The target was a CARD domain-containing protein from Bilateria.

Target sequence: MDEKHKELLELHRSKFVRAIDVDRIYSILKSADVLSDDDISTINSQTSKTAKVEKLLDILPSKGMLAFQNLCHALETTYPHLLTLMFLGGNHKNATVATLTI

Starting nanobody, numbered sequentially along the chain: QVQLQESGGGLVQAGGSLRLSCAASEHTDNMLLLGWFRQAPGKEREFVAAITGRGGATYYADSVKGRFTISRDNAKRTQYLQMSSLKPEDTAVYYCAAVPYREVYSGNEFDVYWGQGTQVTVSS

Computed backbone of the complex, before any changes:
């Protein structure tokens, strides 16, 4: 995974941990070969929904160059507000203003 | 590079409606996200609404939820913001925004592309 993508995931980690149910995104990540059956077993062995998301976020950075784009693909239909937060900035009430030069 | 142009702004009385349009140089299916921001004088630019370019899933700022509707028409390369029940607090320059897939997936610092803005003024 690219370093910029790792940084972006880490910036928003707490929002992901609170919002994501891993079961909603496993099929997309598995069909894209981002997660193996062994990876899914490891994540599912965690004792809470939040611990499962934390384990997922610990594993993803090691899953190659396409891991980030496949995560974004999974979020498009499941958690579109997490995409908005990640790329357009801001919280549930307001977005952070991007500079006009970008 | 994506070029964006807003239209449909103007003066409207409180409780009125306006529809903003944003024409793009590319199909909306090339975008991960499309959105609208606004900036009142002396304030920071704030988020209003977003829509995913392919799936059409939407997200709104709490201040506009239930009053504003974002949509897109891929064939016309256009996104829309339907504004209803307008308040004086909605007075701002409205900017459309786009985040192309190629910017997100390249691993480079991604760019948000902005229109030039359209003025919306809501009189009391």
């Amino acid at each position: 995974m690219d370093e910029k993508h790792k940084e972006l995931l880490e910036l928003h980690r707490s929002k992901f941990v609170r919002a994501i149910d891993v079961d909603r995104i496993y099929s997309i990540l598995k069909s894209a070969d981002v997660l193996s059956d062994d990876d899914i077993s490891t994540i599912n062995s965690q004792t809470s929904k939040t611990a499962k998301v934390e384990k997922l976020l610990d594993i993803l950075p090691s899953k190659g160059m396409l891991a980030f784009q496949n995560l974004c693909h999974a979020l498009e239909t499941t958690y579109p507000h997490l995409l908005t937060l990640m790329f357009l900035g801001g919280n549930h009430k307001n977005a952070t203003v991007a500079t006009l030069t970008i | 590079q994506v070029q964006l142009q807003e239209s449909g702004g103007g003066l409207v009385q409180a409780g009125g409606s306006l529809r903003l349009s944003c024409a793009a140089s590319e199909h909306t299916d090339n975008m991960l996200l499309l959105g609208w921001f606004r900036q009142a004088p002396g304030k920071e630019r704030e988020f209003v609404a977003a829509i995913t370019g392919r799936g059409g899933a939407t997200y709104y700022a709490d201040s506009v939820k239930g009053r504003f509707t974002i949509s897109r028409d891929n064939a016309k390369r256009t996104q829309y913001l339907q504004m209803s029940s307008l308040k004086p607090e909605d007075t701002a320059v409205y900017y459309c925004a786009a985040v192309p897939y190629r910017e997100v997936y390249s691993g480079n610092e991604f760019d948000v592309y902005w229109g030039q803005g359209t003025q919306v003024t809501v009189s009391s």

Every structure and every effect on binding described here was predicted by computer, not measured.

## Design 1: Val104 and Phe110

The first design changed two binder residues in CDR3, valine 104 to tryptophan and phenylalanine 110 to methionine. Both original side chains lay against the target's Phe87, and the backbone of Val104 formed a hydrogen bond with the target's His5.

With these mutations, the complex was predicted to be less stable. The variant could not be placed reliably on the target, so its contacts were unknown. Tryptophan may have been too bulky, or flexible methionine a poor substitute for an aromatic ring, but the two effects could not be separated. The starting nanobody remained the incumbent, the best design so far.

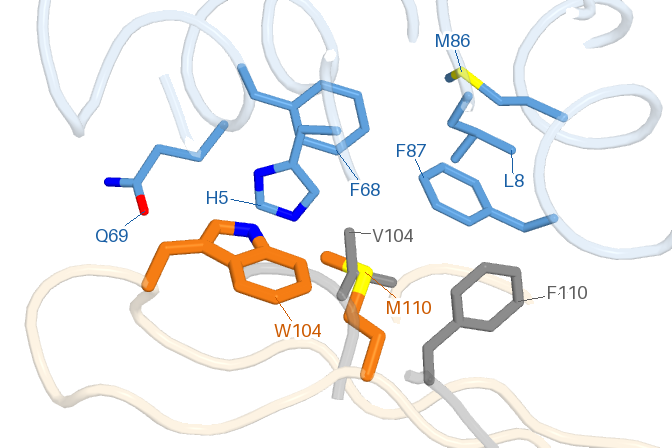
Valine 104 to tryptophan and phenylalanine 110 to methionine, overlaid on the earlier pose near the target's His5 and Phe87, with old side chains gray, new ones orange and target residues blue. Here and below, any dashes link polar atoms that lie close in one sampled model; a bond that most other predictions lack is treated as absent in the text.

## Design 2: Val112

Valine 112 to methionine lengthened a CDR3 side chain that rested on the target's Leu88.

The incumbent was predicted to be the better binder and was kept. No dependable binding geometry emerged for the variant. Both residues are hydrophobic, so the difficulty may have been shape: valine is compact and branched, whereas methionine needs more room and loses more freedom when buried.

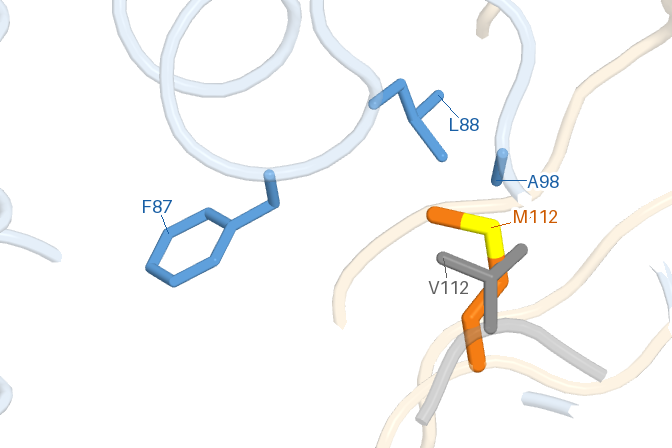
Valine 112 to methionine, overlaid on the earlier pose beside the target's Phe87, Leu88 and Ala98.

## Design 3: Val99

Valine 99 to aspartate put a negative charge in CDR3, where the valine had touched the target's Phe87 and Leu88.

In predicted binding, this design fell far below the incumbent and was dropped. Its position on the target was uncertain, but the chemistry suggested a cause. Burying a carboxylate strips away its water, and phenylalanine and leucine side chains offer no hydrogen bonds in return.

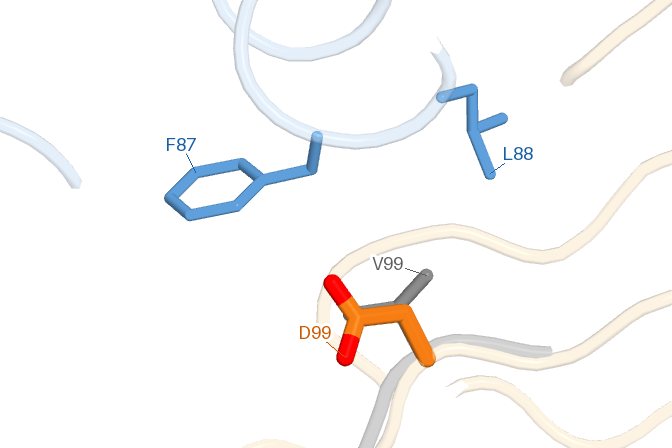
Valine 99 to aspartate, overlaid on the earlier pose next to the target's Phe87 and Leu88.

## Design 4: Tyr105

Tyrosine 105 to histidine altered a CDR3 residue that lay against Gln69 and Cys72 on a target helix.

Set against the incumbent, the variant was a weaker predicted binder, and the tyrosine stayed. The modelled arrangement was too uncertain to reveal new contacts. Histidine is aromatic too, but its smaller, more polar ring probably covered this surface less well.

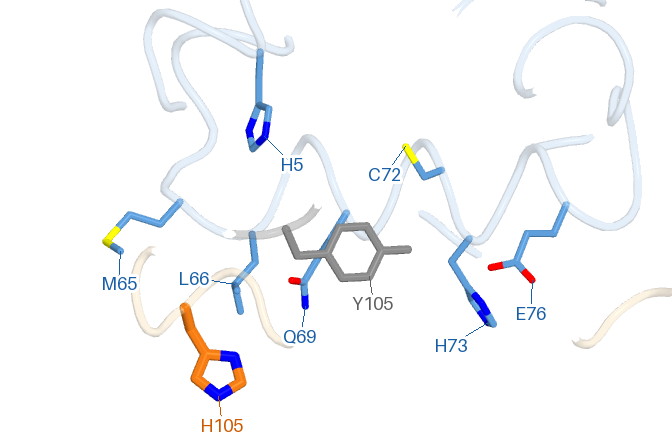
Tyrosine 105 to histidine, overlaid on the earlier pose among target residues including Gln69, Cys72 and His73.

## Design 5: Ala57

Alanine 57 to glycine removed a methyl group in CDR2 that had been in contact with the target's Pro80.

Introduced into the incumbent, the mutation produced a large gain in predicted binding, and this design became the new incumbent. Gly57 only grazed the target's Glu76 and Pro80, so its own contacts did not explain the gain. Glycine can adopt backbone angles that are unfavorable for other residues, and it may have let CDR2 settle more comfortably against the target.

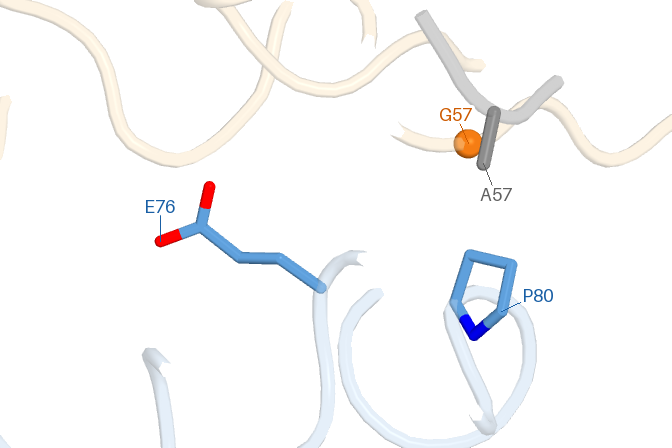
Alanine 57 to glycine, with the target's Glu76 and Pro80.

## Design 6: Tyr59

Tyrosine 59 to valine shrank a CDR2 side chain that had leaned on the target's His81 and Thr84.

Applied to the incumbent, the mutation was predicted to favor binding, and it was carried forward with Gly57. Val59 kept the contact with His81 and exchanged Thr84 for Pro80. The binder's Ala50 also left Thr84, but its Thr52 now touched Pro80 and hydrogen-bonded to the backbone of the target's Glu76. The backbone of the binder's Arg54 gained a hydrogen bond to Glu76 as well. The smaller side chain probably allowed the loop to reseat, showing how a mutation can act through its neighbors.

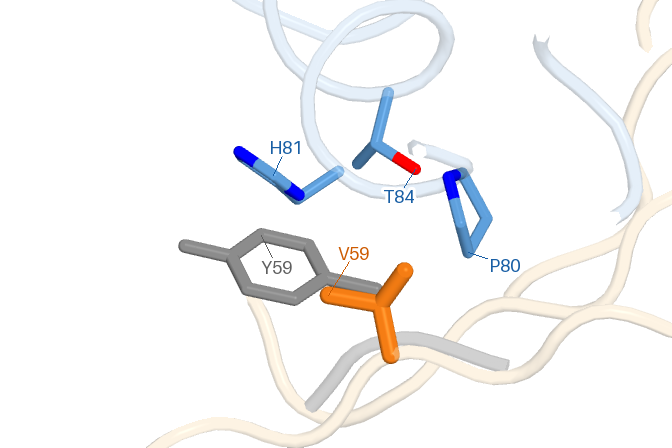
Tyrosine 59 to valine, with the target's Pro80, His81 and Thr84.

## Design 7: Leu32

Leucine 32 to histidine placed a polar ring in CDR1, where the leucine had touched the target's Glu76 and Phe87.

With histidine there, the complex was predicted to be much less stable, and the design was rejected. His32 still reached Phe87 but met the target's Cys72 instead of Glu76, and the nanobody moved. The binder's Thr52 and Gly55 lost hydrogen bonds to Glu76, and its Tyr101 stopped lying against that residue. New contacts, from Tyr101 to the target's His73 and from the binder's Trp114 to the target's Ala95, did not compensate. A flat, rigid ring apparently fitted poorly in the space that leucine had filled.

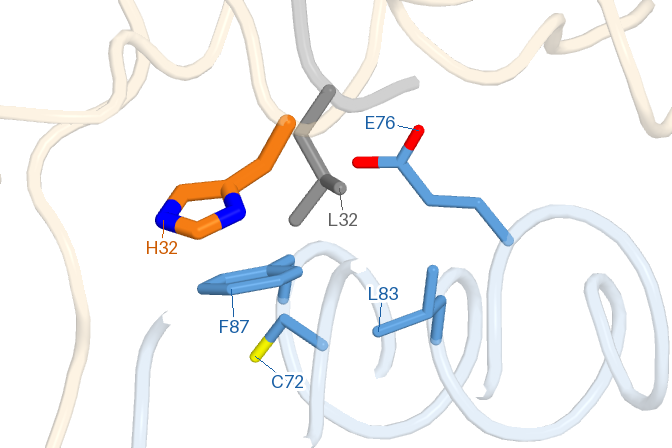
Leucine 32 to histidine, with the target's Cys72, Glu76, Leu83 and Phe87.

## Design 8: Thr52 and Tyr113

This design combined threonine 52 to alanine in CDR2 with tyrosine 113 to phenylalanine in CDR3. Thr52 had touched the target's Glu76 and Pro80 and hydrogen-bonded to the Glu76 backbone, while Tyr113 had no consistent contact with the target.

The incumbent was expected to bind better and held its place. Ala52 retained only the nonpolar contact with Glu76, and Phe113 stayed clear of the target. The binder's Arg54 lost its hydrogen bond to Glu76, and its Tyr101 no longer lay against that residue. Trimming the threonine was a plausible cause, although an indirect effect of Phe113 could not be excluded.

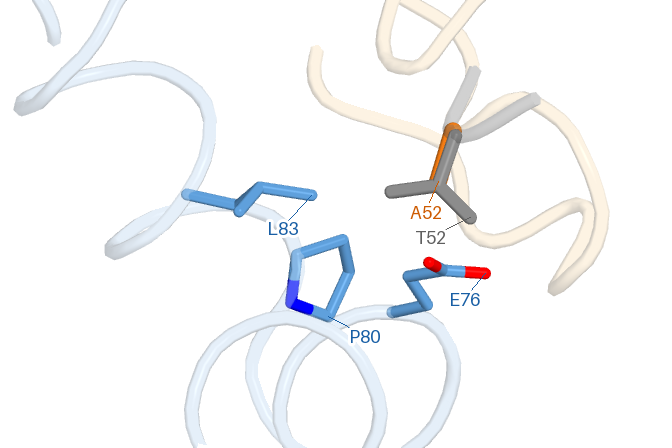
Threonine 52 to alanine, with the target's Glu76, Pro80 and Leu83.

## Design 9: Tyr105

Tyrosine 105 to glycine deleted a side chain that, in the current incumbent, rested on the target's Gln69.

This design underperformed the incumbent in predicted binding and was set aside. Gly105 made no lasting contact, and the nanobody sat differently, losing the Thr52 hydrogen bond and the close fit of Tyr101 at the target's Glu76. The tyrosine ring may therefore have helped to orient the whole binder.

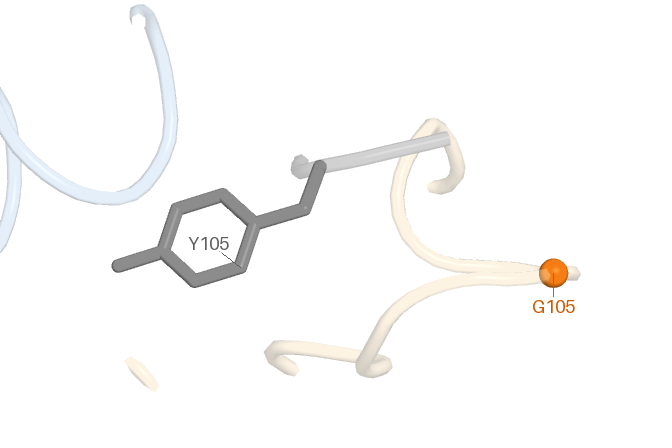
Tyrosine 105 to glycine, with the old binder overlaid on the new pose and no target residue near enough to be drawn.

## Design 10: Gly57 and Tyr105

Glycine 57 to arginine was paired with tyrosine 105 to isoleucine. The glycine had just brushed the target's Glu76 and Pro80, and the tyrosine had lain against its Gln69.

Compared with the incumbent, the variant was a far weaker predicted binder, and neither mutation was kept. Arg57 touched the target's Thr77 and Pro80 and hydrogen-bonded to the Thr77 backbone, while Ile105 scarcely reached Gln69. The binder's Val104 gained contact with Gln69, and its Phe110 with the target's His5 and Leu8, but Thr52 lost its hydrogen bond to Glu76. Added contacts thus did not guarantee a better design. Either mutation could have caused the decline, since each removed a residue favored in earlier comparisons.

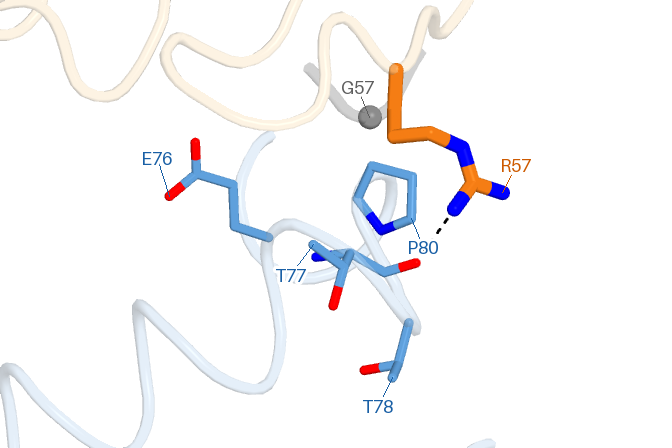
Glycine 57 to arginine, with the target's Glu76, Thr77, Thr78 and Pro80.

## Design 11: Tyr101 and Asp111

Two CDR3 mutations came together, tyrosine 101 to arginine and aspartate 111 to glutamine. Tyr101 had lain against the target's Glu76 and hydrogen-bonded to it, whereas Asp111 had no regular partner on the target.

Together they produced a gain in predicted binding, and this design took over as the incumbent. Arg101 formed a salt bridge with Glu76, and Gln111 lightly touched the target's Asn94. The nanobody repositioned, giving up the hydrogen bonds from Thr52 and Arg54 to Glu76 and the contact between Thr52 and Pro80. Those interactions were evidently dispensable here. Pairing a positive side chain with the glutamate was an attractive explanation, but removing the aspartate's charge may also have helped, and neither mutation was tested alone.

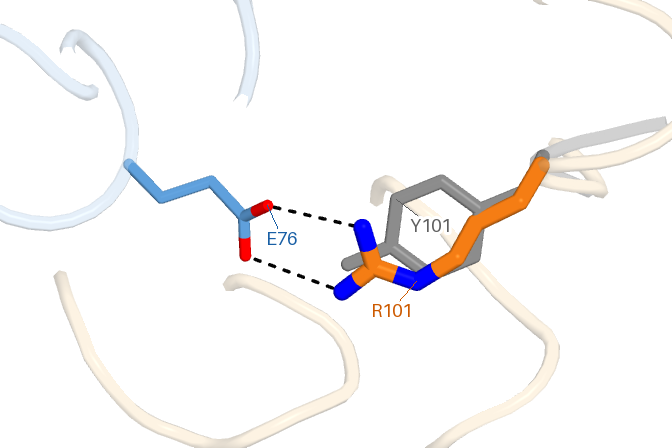
Tyrosine 101 to arginine, with the target's Glu76.

## Design 12: Thr52

Threonine 52 to methionine lengthened a CDR2 residue that by now touched only the target's Glu76.

The mutation was predicted to disfavor binding and was not adopted. Met52 reached the target's Glu76, Pro80 and Leu83, and the binder's Leu33 picked up the target's Thr84. However, the nanobody was displaced, and its framework Phe47 lost contact with the target's Leu100. The longer side chain may have improved its local fit at the expense of the wider interface.

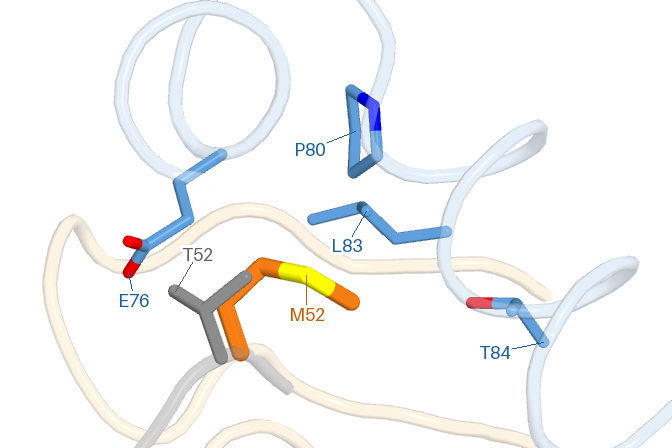
Threonine 52 to methionine, with the target's Glu76, Pro80, Leu83 and Thr84.

## Design 13: Thr58 and Asn108

Threonine 58 to aspartate in CDR2 accompanied asparagine 108 to lysine in CDR3. Both sites were peripheral, with Thr58 skimming the target's Pro80 and Asn108 its Lys4.

With both mutations, the modelled complex was less stable, so the incumbent stood. The new residues made the same marginal contacts, while the binder shifted and its Trp114 gained contact with the target's His92. These contacts did not account for the loss, though repulsion between Lys108 and the target's Lys4 was one possibility.

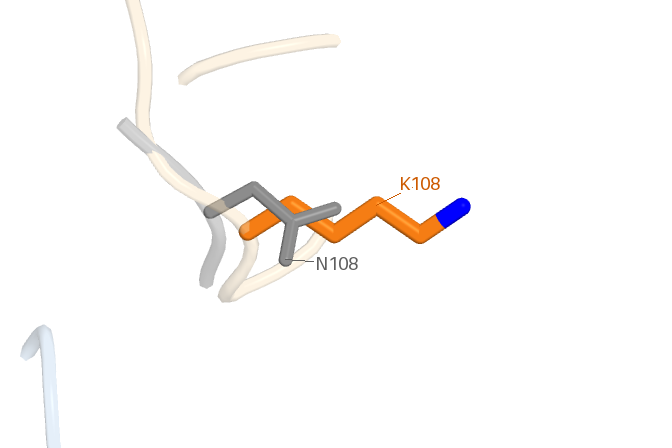
Asparagine 108 to lysine, with no target residue near enough to be drawn.

## Design 14: Leu32

Leucine 32 to tyrosine enlarged the CDR1 side chain that lay against the target's Glu76 and Phe87.

The incumbent was predicted to be by far the better binder and was retained. Like histidine before it, Tyr32 kept Phe87 but traded Glu76 for the target's Cys72, and the nanobody moved. The binder's Tyr105 lost its own contact with Cys72. Two different rings giving such similar results suggested that this site needed leucine's aliphatic shape.

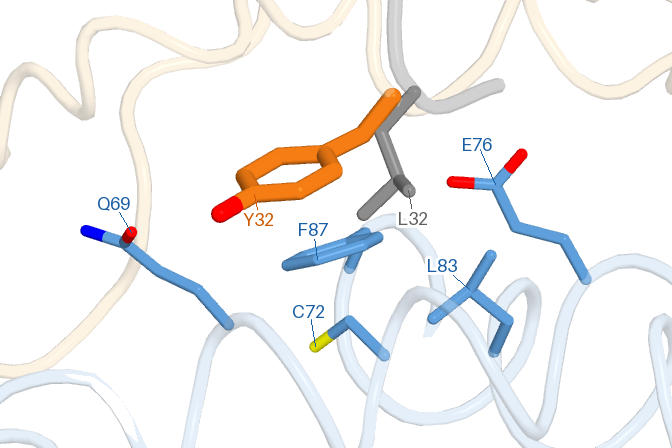
Leucine 32 to tyrosine, with the target's Gln69, Cys72, Glu76, Leu83 and Phe87.

## Design 15: Val99

Valine 99 to isoleucine added one carbon to the CDR3 residue that touched the target's Phe87 and Leu88.

In predicted binding, the design ranked below the incumbent, and valine was kept. Ile99 held on to Phe87 but lost Leu88, and the binder's Phe47 came away from the target's Leu100. Taken with the aspartate result, this implied that the site selected for size as well as hydrophobicity.

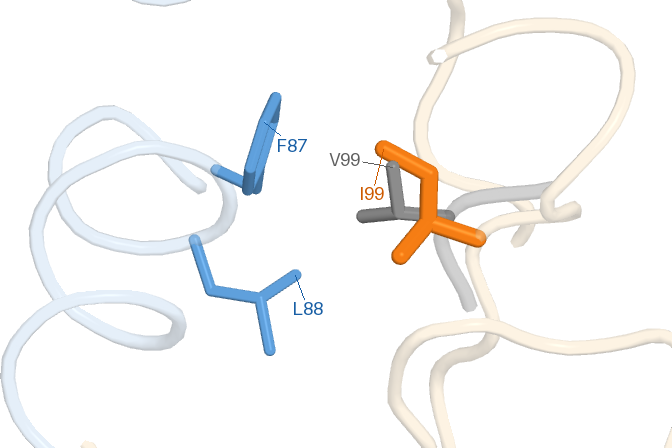
Valine 99 to isoleucine, with the target's Phe87 and Leu88.

## Design 16: Tyr105

Tyrosine 105 to aspartate put a short, charged side chain in place of the ring that covered the target's Gln69 and Cys72.

Measured against the incumbent's predicted binding, this variant was much weaker, and it was discarded. Asp105 made only a faint contact with Gln69. The binder's Leu32 gained the target's Leu83, and its Val104 gained Phe68 and Gln69, without making up the difference. As with the other replacements here, losing the broad ring probably mattered, and a negative charge near the target's Glu76 may have added to the cost.

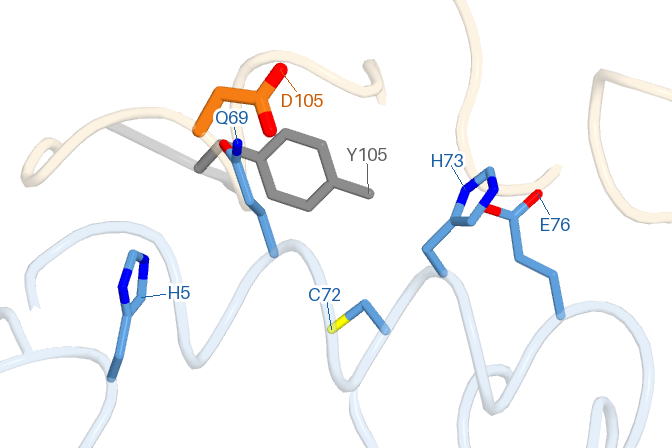
Tyrosine 105 to aspartate, with the target's His5, Gln69, Cys72, His73 and Glu76.

## The resulting nanobody

The best overall was design 11, carrying alanine 57 to glycine, tyrosine 59 to valine, tyrosine 101 to arginine and aspartate 111 to glutamine. It was predicted to bind far better than the starting nanobody, and its interface was modelled with confidence.

Final sequence: QVQLQESGGGLVQAGGSLRLSCAASEHTDNMLLLGWFRQAPGKEREFVAAITGRGGGTVYADSVKGRFTISRDNAKRTQYLQMSSLKPEDTAVYYCAAVPRREVYSGNEFQVYWGQGTQVTVSS

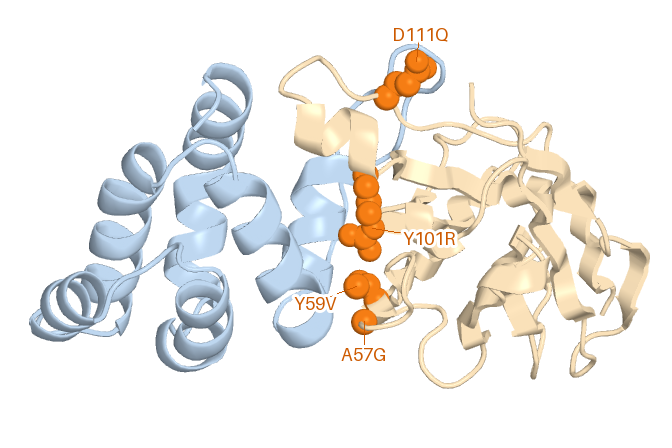
The whole final complex, with the target pale blue, the binder pale orange and the side chains that differ from the start shown as orange spheres.

## What the predictions favored

The hydrophobic center of the site was the target's Phe87 and Leu88, enclosed by the binder's Leu32, Leu33, Phe37, Val99, Val104, Phe110 and Val112. The predictions favored closely fitted nonpolar side chains there, particularly leucine at 32 and valine at 99 and 112. The binder's framework extended the interface, with Phe37, Glu44, Arg45, Phe47 and Trp114 meeting the target's loop from Ala95 to Ile102, although none of these was varied.

Near the target's Pro80 and His81, the predictions favored small binder residues, glycine at 57 and valine at 59, with threonine retained at 52. The target's Glu76 was well served by Arg101, tested only alongside Gln111, and its Gln69 and Cys72 were best covered by the broad ring of Tyr105.

The changes to avoid, by these predictions, were rings at binder position 32, negative charge at 99 or 105, loss of the tyrosine at 105, and longer side chains at 52, 99 or 112. Extra contacts at one spot were a poor guide when they came with a disturbed fit elsewhere.